# Tuning a nanobody against 2-deoxy-D-gluconate 3-dehydrogenase

The target is 2-deoxy-D-gluconate 3-dehydrogenase from Debaryomycetaceae.

Target sequence: MSQLFSLNGQVAILTGGTNGIGLGYAKGLASADLDQLILTYRSESTLEKAKKIIHEVNPNVQIDGIKIDFLKDEEDEIITKIVEESYKLSKTSNIDILVNNAGITERYPFEDFPQDKFDDVIKVDLNIPVKLTKAIGKKMLETNTKGKIVFTASLLSFQGGMLSTPYAISKGALKQFTQAVSNEWSSRGIRVNSIAPGYIKTNLTDSMSEENKKIVDLRIPMKRWGNPDDFMGPIVYLTSDASKYVTGDTLLVDGGWMGR

Starting nanobody, numbered sequentially along the chain: QVQLQESGGGLVQAGGSLRLSCAASGRTVIFNYMGWYRQAPGKERELVATITSDGSTYYADSVRGRFTIARDNAKNTVYLQMNSLNPEDTAVYYCNAYNYAGPGLLYDRYWGQGTQVTVSS

A model of the two together, with the target as the first chain:
Amino acid sequence: MSQLFSLNGQVAILTGGTNGIGLGYAKGLASADLDQLILTYRSESTLEKAKKIIHEVNPNVQIDGIKIDFLKDEEDEIITKIVEESYKLSKTSNIDILVNNAGITERYPFEDFPQDKFDDVIKVDLNIPVKLTKAIGKKMLETNTKGKIVFTASLLSFQGGMLSTPYAISKGALKQFTQAVSNEWSSRGIRVNSIAPGYIKTNLTDSMSEENKKIVDLRIPMKRWGNPDDFMGPIVYLTSDASKYVTGDTLLVDGGWMGR
Amino acid sequence: QVQLQESGGGLVQAGGSLRLSCAASGRTVIFNYMGWYRQAPGKERELVATITSDGSTYYADSVRGRFTIARDNAKNTVYLQMNSLNPEDTAVYYCNAYNYAGPGLLYDRYWGQGTQVTVSS
């Protein structure tokens, strides 16, 4: 049973892994005996806090950071930096796992949506994951690496939402991209999947009224919001031999929301 | 009931400054989003500046570098500091706020009554 879920000997890249769901993924990967985790980060203090939390789960995992400002840095320079530094940092010279989790949201009525905010969401949530997957996937193919690639999708991969047009576009596109790339790469041993989170508790959810929190609670079949730790198991499942016949899928981790 | 109340408008000479305030009253809710729109005579209402609960901002090109938006989450109040005013800034300024849950299926949107800003040449 533990061998089926083991990530021993493997190196992962995780974007946006220092907080929220991303930190849940990092803890999950570490708990499965991952050898090396390469994180993107914005500040040294957030990286150091994340390292402490991850090492509480597994003190033996090697953690390296790549400093990226997904908004300010130029898109193609971001790709070059992540790819070049990751392969230099990799203790095996390979990358076995890519988790595309970094993302932003912006909310405006569509008729008033500022174009620069719209473009920021498309850049961070769609363009960068697609380009990073292309670059890393090409190296996996060249080295005959049996890679696993995971995207953080959303309920808005399935539904339109409100006030969130570029986010919904991006997350819908990632669902289709997961299927398309899985179709092209699966015969060469690369698996490509997505995780679609439901309503997840973060520091920002405290801004919602108690009445609206109650409405959401009543509509989630599990009767609770998810937590970042609820994503530890799903990421280990999709990146391990436990899911070796699973590819092209978007796994809902939503407390039953979508199945209503 | 949530109500938004603007203050701080008035008449000012070109090159001058004004500070607008918008206080929310009613149920205790920290808005995910607060901002300012304006409408000049004979023109459509336009978005001026926004600020999220975590401090992320947007400015329309016409006001960038001259206007600064800030908020006090404890007071549920948003401010607009308007510097280097010119006659094209003459408009009714409306406070706007909205709150949403999760992926955005539920939201409420609120408007103030507006406050007049007049910039004389």
């Amino acid at each position: 049973m533990s061998q089926l879920f083991s990530l021993n000997g493997q190196v992962a890249i995780l974007t946006g892994g220092t907080n929220g769901i991303g930190l849940g993924y990092a803890k999950g990967l570490a708990s499965a005996d991952l050898d090396q985790l390469i994180l993107t980060y914005r500040s040294e203090s957030t990286l150091e806090k994340a390292k402490k939390i991850i090492h509480e789960v597994n003190p033996n995992v090697q953690i390296d950071g790549i400093k990226i400002d997904f908004l300010k840095d130029e898109e193609d320079e971001i790709i070059t930096k992540i790819v070049e530094e990751s392969y230099k940092l990799s203790k095996t010279s390979n990358i076995d796992i890519l988790v595309n989790n970094a993302g932003i949201t912006e909310r405006y009525p569509f008729e008033d949506f500022p174009q620069d905010k719209f473009d920021d969401v498309i850049k961070v949530d769609l363009n960068i994951p697609v380009k990073l997957t292309k670059a890393i996937g090409k190296k996996m193919l060249e080295t005959n690496t049996k890679g696993k690639i995971v995207f953080t999708a959303s309920l808005l991969s399935f539904q339109g939402g409100m006030l969130s047009t570029p986010y919904a576009i991006s997350k819908g596109a990632l669902k289709q991209f997961t299927q398309a790339v899985s179709n092209e790469w699966s015969s060469r041993g690369i698996r490509v999947n997505s995780i679609a989170p439901g309503y997840i508790k973060t520091n920002l959810t405290d801004s919602m009224s108690e009445e609206n929190k109650k409405i959401v609670d009543l509509r989630i079949p599990m009767k609770r919001w998810g937590n970042p730790d609820d994503f530890m198991g799903p990421i280990v499942y999709l990146t391990s031999d436990a899911s070796k016949y699973v590819t092209g899928d978007t796994l809902l981790v939503d407390g039953g929301w979508m199945g209503r | 009931q949530v109500q938004l109340q603007e203050s701080g408008g008035g008449l000012v000479q070109a090159g001058g400054s004004l500070r607008l305030s918008c206080a929310a009253s009613g149920r205790t809710v920290i808005f995910n989003y607060m901002g300012w729109y304006r409408q000049a005579p004979g023109k459509e209402r336009e978005l001026v500046a926004t600020i999220t609960s975590d401090g992320s901002t947007y400015y329309a090109d016409s006001v960038r570098g001259r206007f600064t938006i800030a908020r006090d989450n404890a007071k549920n109040t948003v401010y607009l500091q308007m510097n280097s005013l010119n006659p094209e800034d003459t408009a009714v300024y409306y406070c706007n706020a909205y709150n949403y849950a999760g992926p955005g299926l539920l939201y409420d949107r609120y408007w103030g009554q507006g406050t007049q800003v007049t910039v004389s040449s």

All structures and binding effects here are a prediction model's best guesses, not measurements.

1. The first candidate changes the nanobody's tyrosine 98 to glycine. This CDR3 tyrosine hydrogen-bonds to the backbone of target Arg107 and rests against target Pro109. Predicted binding is far weaker, and the starting design remains the parent. No reliable binding arrangement emerges, suggesting that the ring and its hydroxyl help anchor the nanobody.

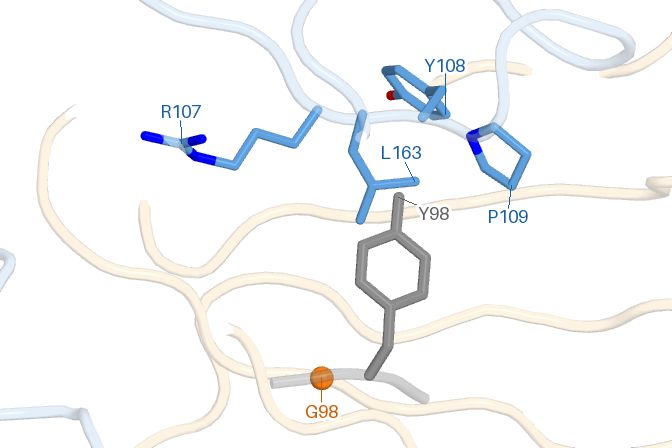
Tyrosine 98 to glycine near target Arg107, Tyr108 and Pro109, with the old side chain gray, the new one orange and target residues blue. Each close-up shows one of several predicted models, with close polar atoms joined by dashes; the text follows the consensus of the predictions, so the two can differ.

2. Also in CDR3, tyrosine 100 to arginine replaces a ring lying against target Arg107. The candidate is predicted to bind more weakly and is dropped. The arginine still touches that residue but brings two positive charges together, a likely penalty, and the nanobody's Ala101 loses contact with target Met208.

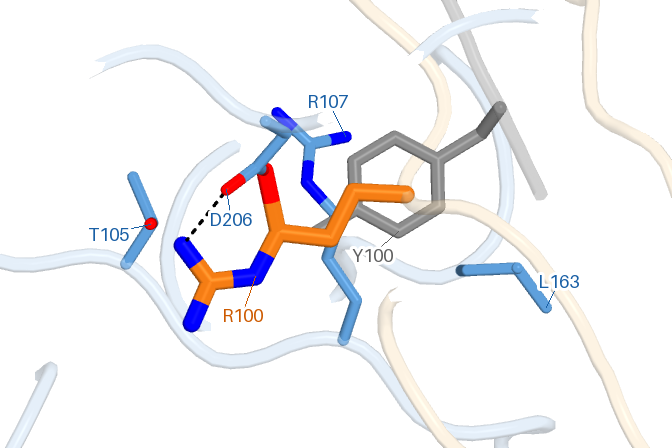
Tyrosine 100 to arginine, with target Thr105, Arg107 and Asp206.

3. Tyrosine 33 to glutamine alters a CDR1 residue that leans on target Tyr108. This is predicted to improve binding, and the candidate becomes the parent. Glutamine keeps the contact and adds a hydrogen bond to the backbone of target Arg107, which its flexible side chain may reach more easily. The nanobody's Leu105 also trades target Gly161 for Leu156 and Gln159.

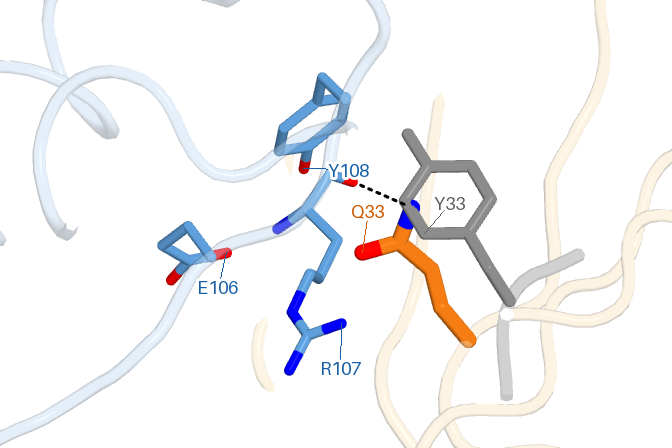
Tyrosine 33 to glutamine, with target Glu106, Arg107 and Tyr108.

4. Valine 29 to phenylalanine enlarges a CDR1 side chain touching target Ser207. Predicted binding hardly moves, so the parent stays. The ring reaches target Asp206 as well, but these small polar residues probably offer little hydrophobic surface to bury.

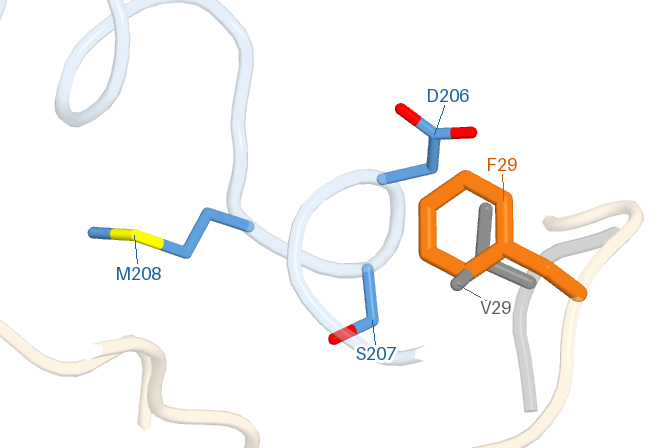
Valine 29 to phenylalanine, with target Asp206, Ser207 and Met208.

5. In CDR3, glycine 102 to aspartate adds a charge where the backbone hydrogen-bonds to target Arg107. The candidate is predicted to bind about as well as the parent and is not kept. A salt bridge to that arginine takes the hydrogen bond's place, perhaps an even trade once the cost of stripping water from the charges is paid.

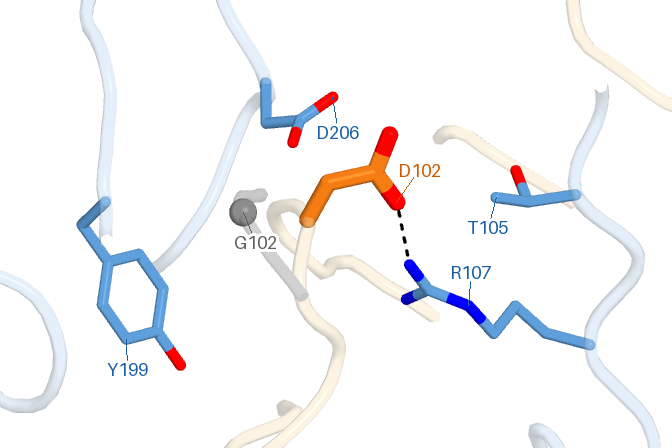
Glycine 102 to aspartate, with target Arg107, Tyr199 and Asp206.

6. Two replacements come together: glutamine 33 to tyrosine and proline 103 to glutamate. The glutamine contacts target Arg107 and Tyr108, while the CDR3 proline nestles against target Leu155 and Tyr199. The pair is predicted to impair binding severely and is discarded. The nanobody's Tyr33 lacks glutamine's hydrogen bond, and its Glu103 bonds to target Ser154 while lying against Leu155 and Leu156. Undoing the previous gain probably explains some of the loss, and a charge among leucines may add to it.

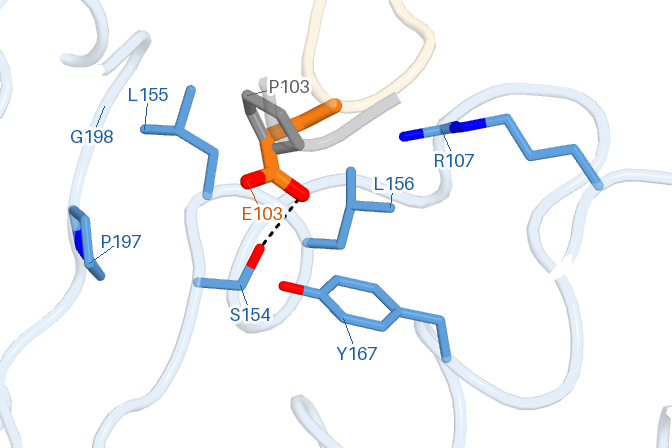
Proline 103 to glutamate, with target Ser154, Leu155 and Leu156.

7. Asparagine 99 to serine shortens a CDR3 residue that touches target Ser207 and hydrogen-bonds to its backbone. Binding is predicted to be essentially unchanged, and the parent stands. Serine makes both contacts too, so either small polar side chain seems adequate.

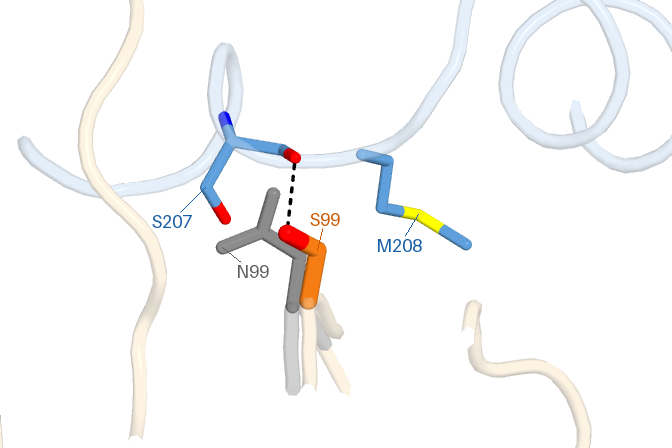
Asparagine 99 to serine, with target Ser207 and Met208.

8. Late in CDR3, arginine 109 to tyrosine swaps a residue that only grazes target Pro109. The predicted effect is neutral, and the replacement is left behind. Tyrosine makes equally little contact, as might be expected at the interface's edge. Elsewhere, the nanobody's Tyr98 gains a hydrogen bond while its Tyr37 loses one.

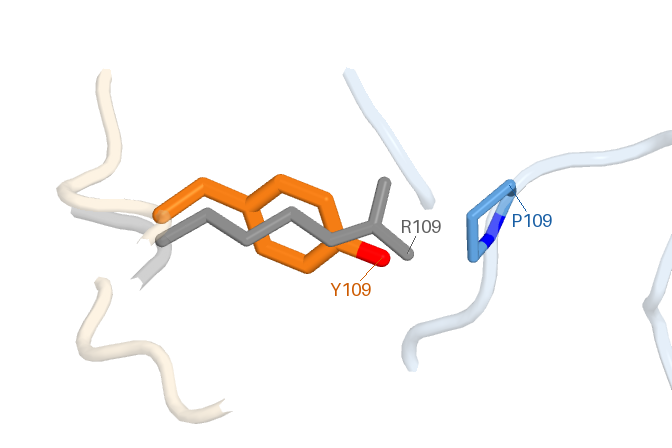
Arginine 109 to tyrosine, with target Pro109.

9. Aspartate 108 to proline removes a CDR3 side chain that hydrogen-bonds to target Ser209, including its backbone, and Asn212. This candidate is predicted to bind much more weakly, leaving the parent in place. Proline finds no lasting contact, the nanobody shifts, and its Asn99 lets go of target Ser207. The aspartate's bonds probably steady this side of the loop.

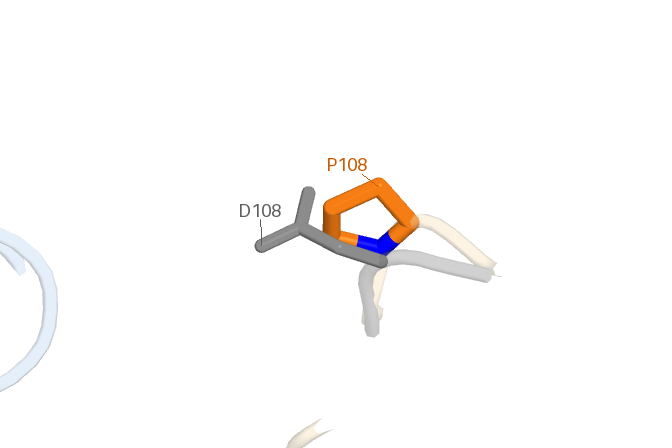
Aspartate 108 to proline, with the old binder overlaid on the new pose and no target residue close enough to draw.

10. At the same position, aspartate 108 to leucine puts a nonpolar group in place of the carboxylate bonded to target Ser209 and Asn212. Weaker binding is predicted, and the aspartate stays. Leucine also makes no steady contact, and the nanobody's Asn99 again leaves target Ser207. The lost polar bonds likely hurt both variants, with proline's restricted backbone perhaps costing extra.

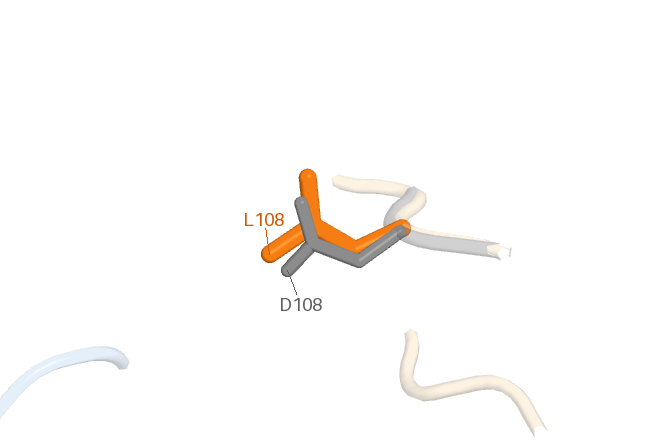
Aspartate 108 to leucine, with the old binder overlaid on the new pose and no target residue within drawing range.

11. This candidate combines valine 29 to leucine with proline 103 to leucine. The valine touches target Ser207, and the proline meets target Leu155 and Tyr199. Together they are predicted to impair binding greatly, and neither is kept. The leucines instead contact target Asp206 and Tyr167, respectively. Since position 29 tolerated phenylalanine, the lost proline is the likelier cause, though it is not tested alone.

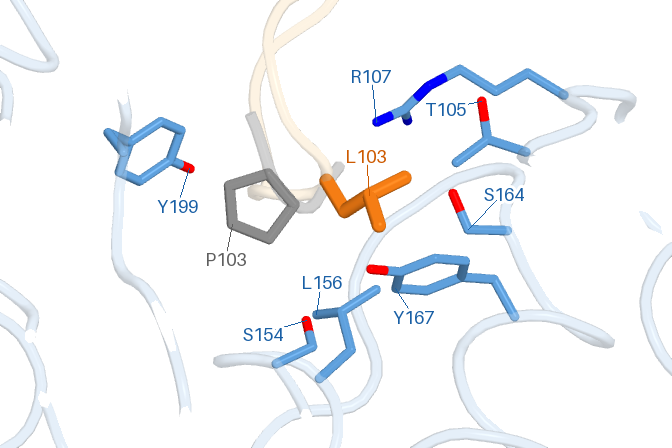
Proline 103 to leucine, with target Leu156, Tyr167 and Tyr199.

12. In CDR2, tyrosine 58 to lysine replaces a ring resting on target Pro114. Predicted binding falls sharply, so the parent is retained. The complex has no dependable modelled arrangement. Lysine probably cannot match a flat ring against proline, and nearby target Lys117 may repel it.

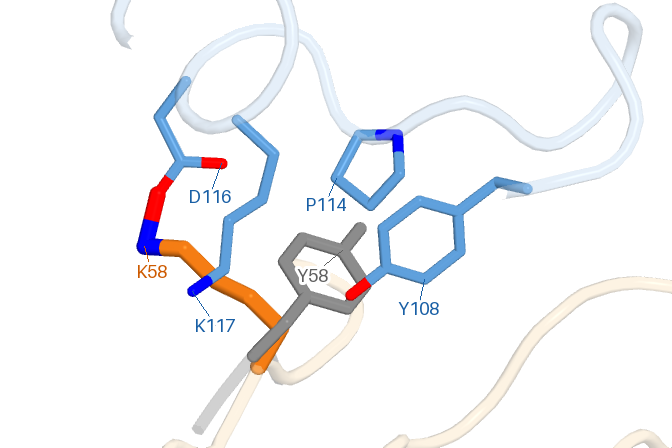
Tyrosine 58 to lysine, with target Pro114, Asp116 and Lys117.

13. Threonine 57 to tryptophan is paired with tyrosine 100 to aspartate. The CDR2 threonine's backbone bonds to target Lys117, and the tyrosine lies along target Arg107. The candidate is predicted to bind more weakly and is set aside. Tryptophan preserves the backbone bond and aspartate forms a salt bridge with the arginine, but the nanobody's Gln33 and Tyr37 lose hydrogen bonds. With both charges now tried at position 100, the ring itself may be what matters, although the tryptophan could share the blame.

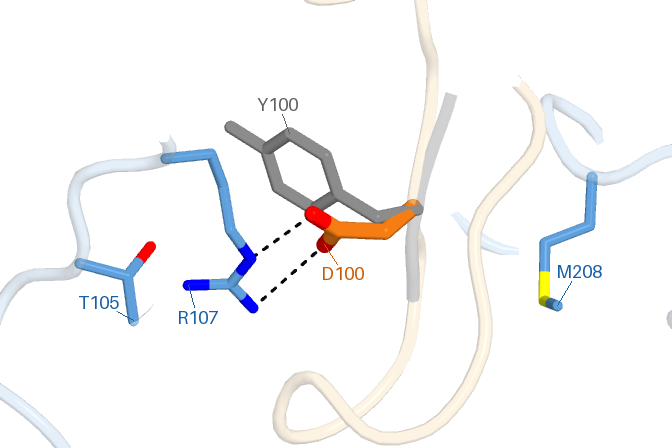
Tyrosine 100 to aspartate, with target Thr105, Arg107 and Met208.

14. Next come tyrosine 58 to phenylalanine and proline 103 to arginine. The tyrosine contacts target Pro114, and the proline contacts target Leu155 and Tyr199. The combination is predicted to impair binding, and the parent carries on. Phenylalanine holds on to target Pro114 and also touches Lys117. Arginine meets target Leu156 and hydrogen-bonds to Tyr167, but the neighboring Ala101 and Leu105 of the nanobody lose contacts. Again, the proline's shape may be hard to replace, though its effect is not isolated.

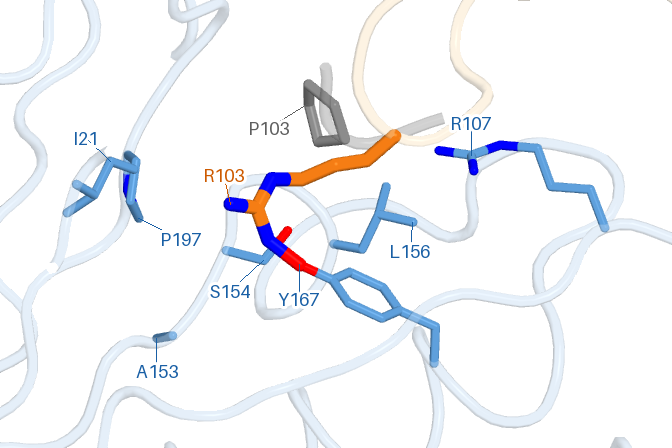
Proline 103 to arginine, with target Ser154, Leu156 and Tyr167.

15. Glutamine 33 to methionine arrives with tyrosine 107 to leucine. The glutamine touches target Tyr108 and bonds to the backbone of Arg107. The CDR3 tyrosine lies against target Met162 and Leu163, and its backbone bonds to Asn212. This candidate is predicted to bind more tightly and becomes the parent. Methionine keeps only the target Tyr108 contact, and leucine touches only target Asn212. The nanobody shifts, its Arg27 gaining a salt bridge to target Glu211 and its Tyr98 bonding to the backbone of target Arg107, while several other hydrogen bonds disappear. A better overall fit may explain the gain, which cannot be assigned to either replacement.

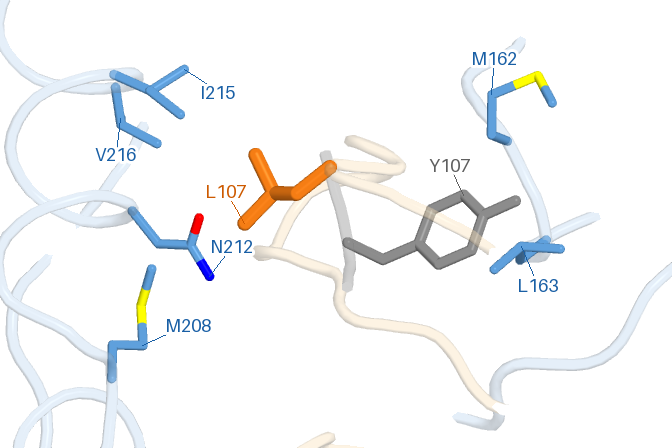
Tyrosine 107 to leucine, with target Met162, Leu163 and Asn212.

16. Threonine 50 to aspartate changes a CDR2 residue that both touches and hydrogen-bonds to target Tyr108. Much weaker binding is predicted, and the threonine stays. Aspartate still touches the ring but makes no hydrogen bond, and the nanobody's Met33 loses its contact there. An unpaired charge beside this aromatic surface is probably costly.

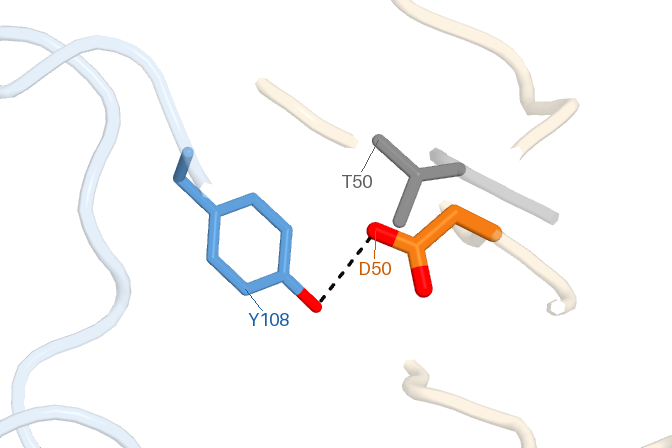
Threonine 50 to aspartate, with target Tyr108.

The best design is candidate 15, which differs from the start by tyrosine 33 to methionine and tyrosine 107 to leucine. It is predicted to bind far more tightly than the starting nanobody, with a confidently modelled interface.

Final sequence: QVQLQESGGGLVQAGGSLRLSCAASGRTVIFNMMGWYRQAPGKERELVATITSDGSTYYADSVRGRFTIARDNAKNTVYLQMNSLNPEDTAVYYCNAYNYAGPGLLLDRYWGQGTQVTVSS

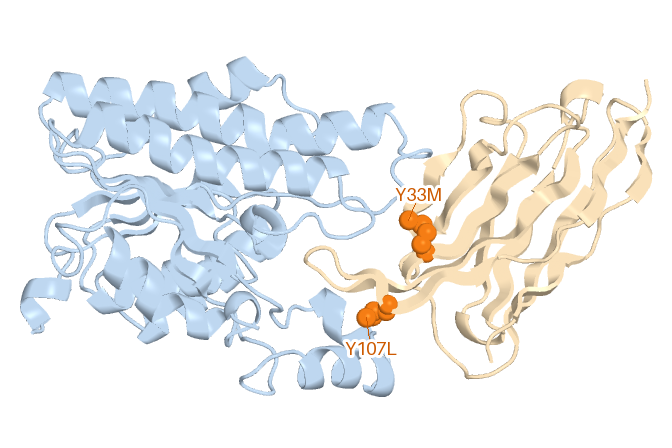
The final complex, with the target pale blue, the nanobody pale orange and side chains that differ from the start as orange spheres.

Against this target, the predictions favor uncharged side chains around the loop running from its Arg107 to Pro114. The nanobody's Met33, Leu47 and Thr50 gather around target Tyr108, with threonine supplying a hydrogen bond, while its Tyr37 bonds to target Asp112. Position 33 does better with flexible glutamine or, alongside Leu107, methionine than with tyrosine. Rings are favored at nanobody positions 58, 98 and 100, facing target Pro114 and the backbone and side chain of Arg107.

The other main patch, comprising target Leu155, Leu156, Met162, Leu163 and Tyr199, takes the nonpolar CDR3 residues Ala101, Pro103, Leu105 and Leu106. Every candidate lacking that proline is predicted to bind more weakly, though each carries a second replacement. The nanobody's Asp108 is also worth keeping, although its bonds to the target matter in an earlier parent and are not among the final contacts. Nanobody positions 29, 99, 102 and 109 tolerate the single replacements tried, without predicted gain.

The predictions argue against stripping away the anchoring rings, placing charges at nanobody positions 50, 58, 100 or 103, and assuming that a new salt bridge to target Arg107 will strengthen binding.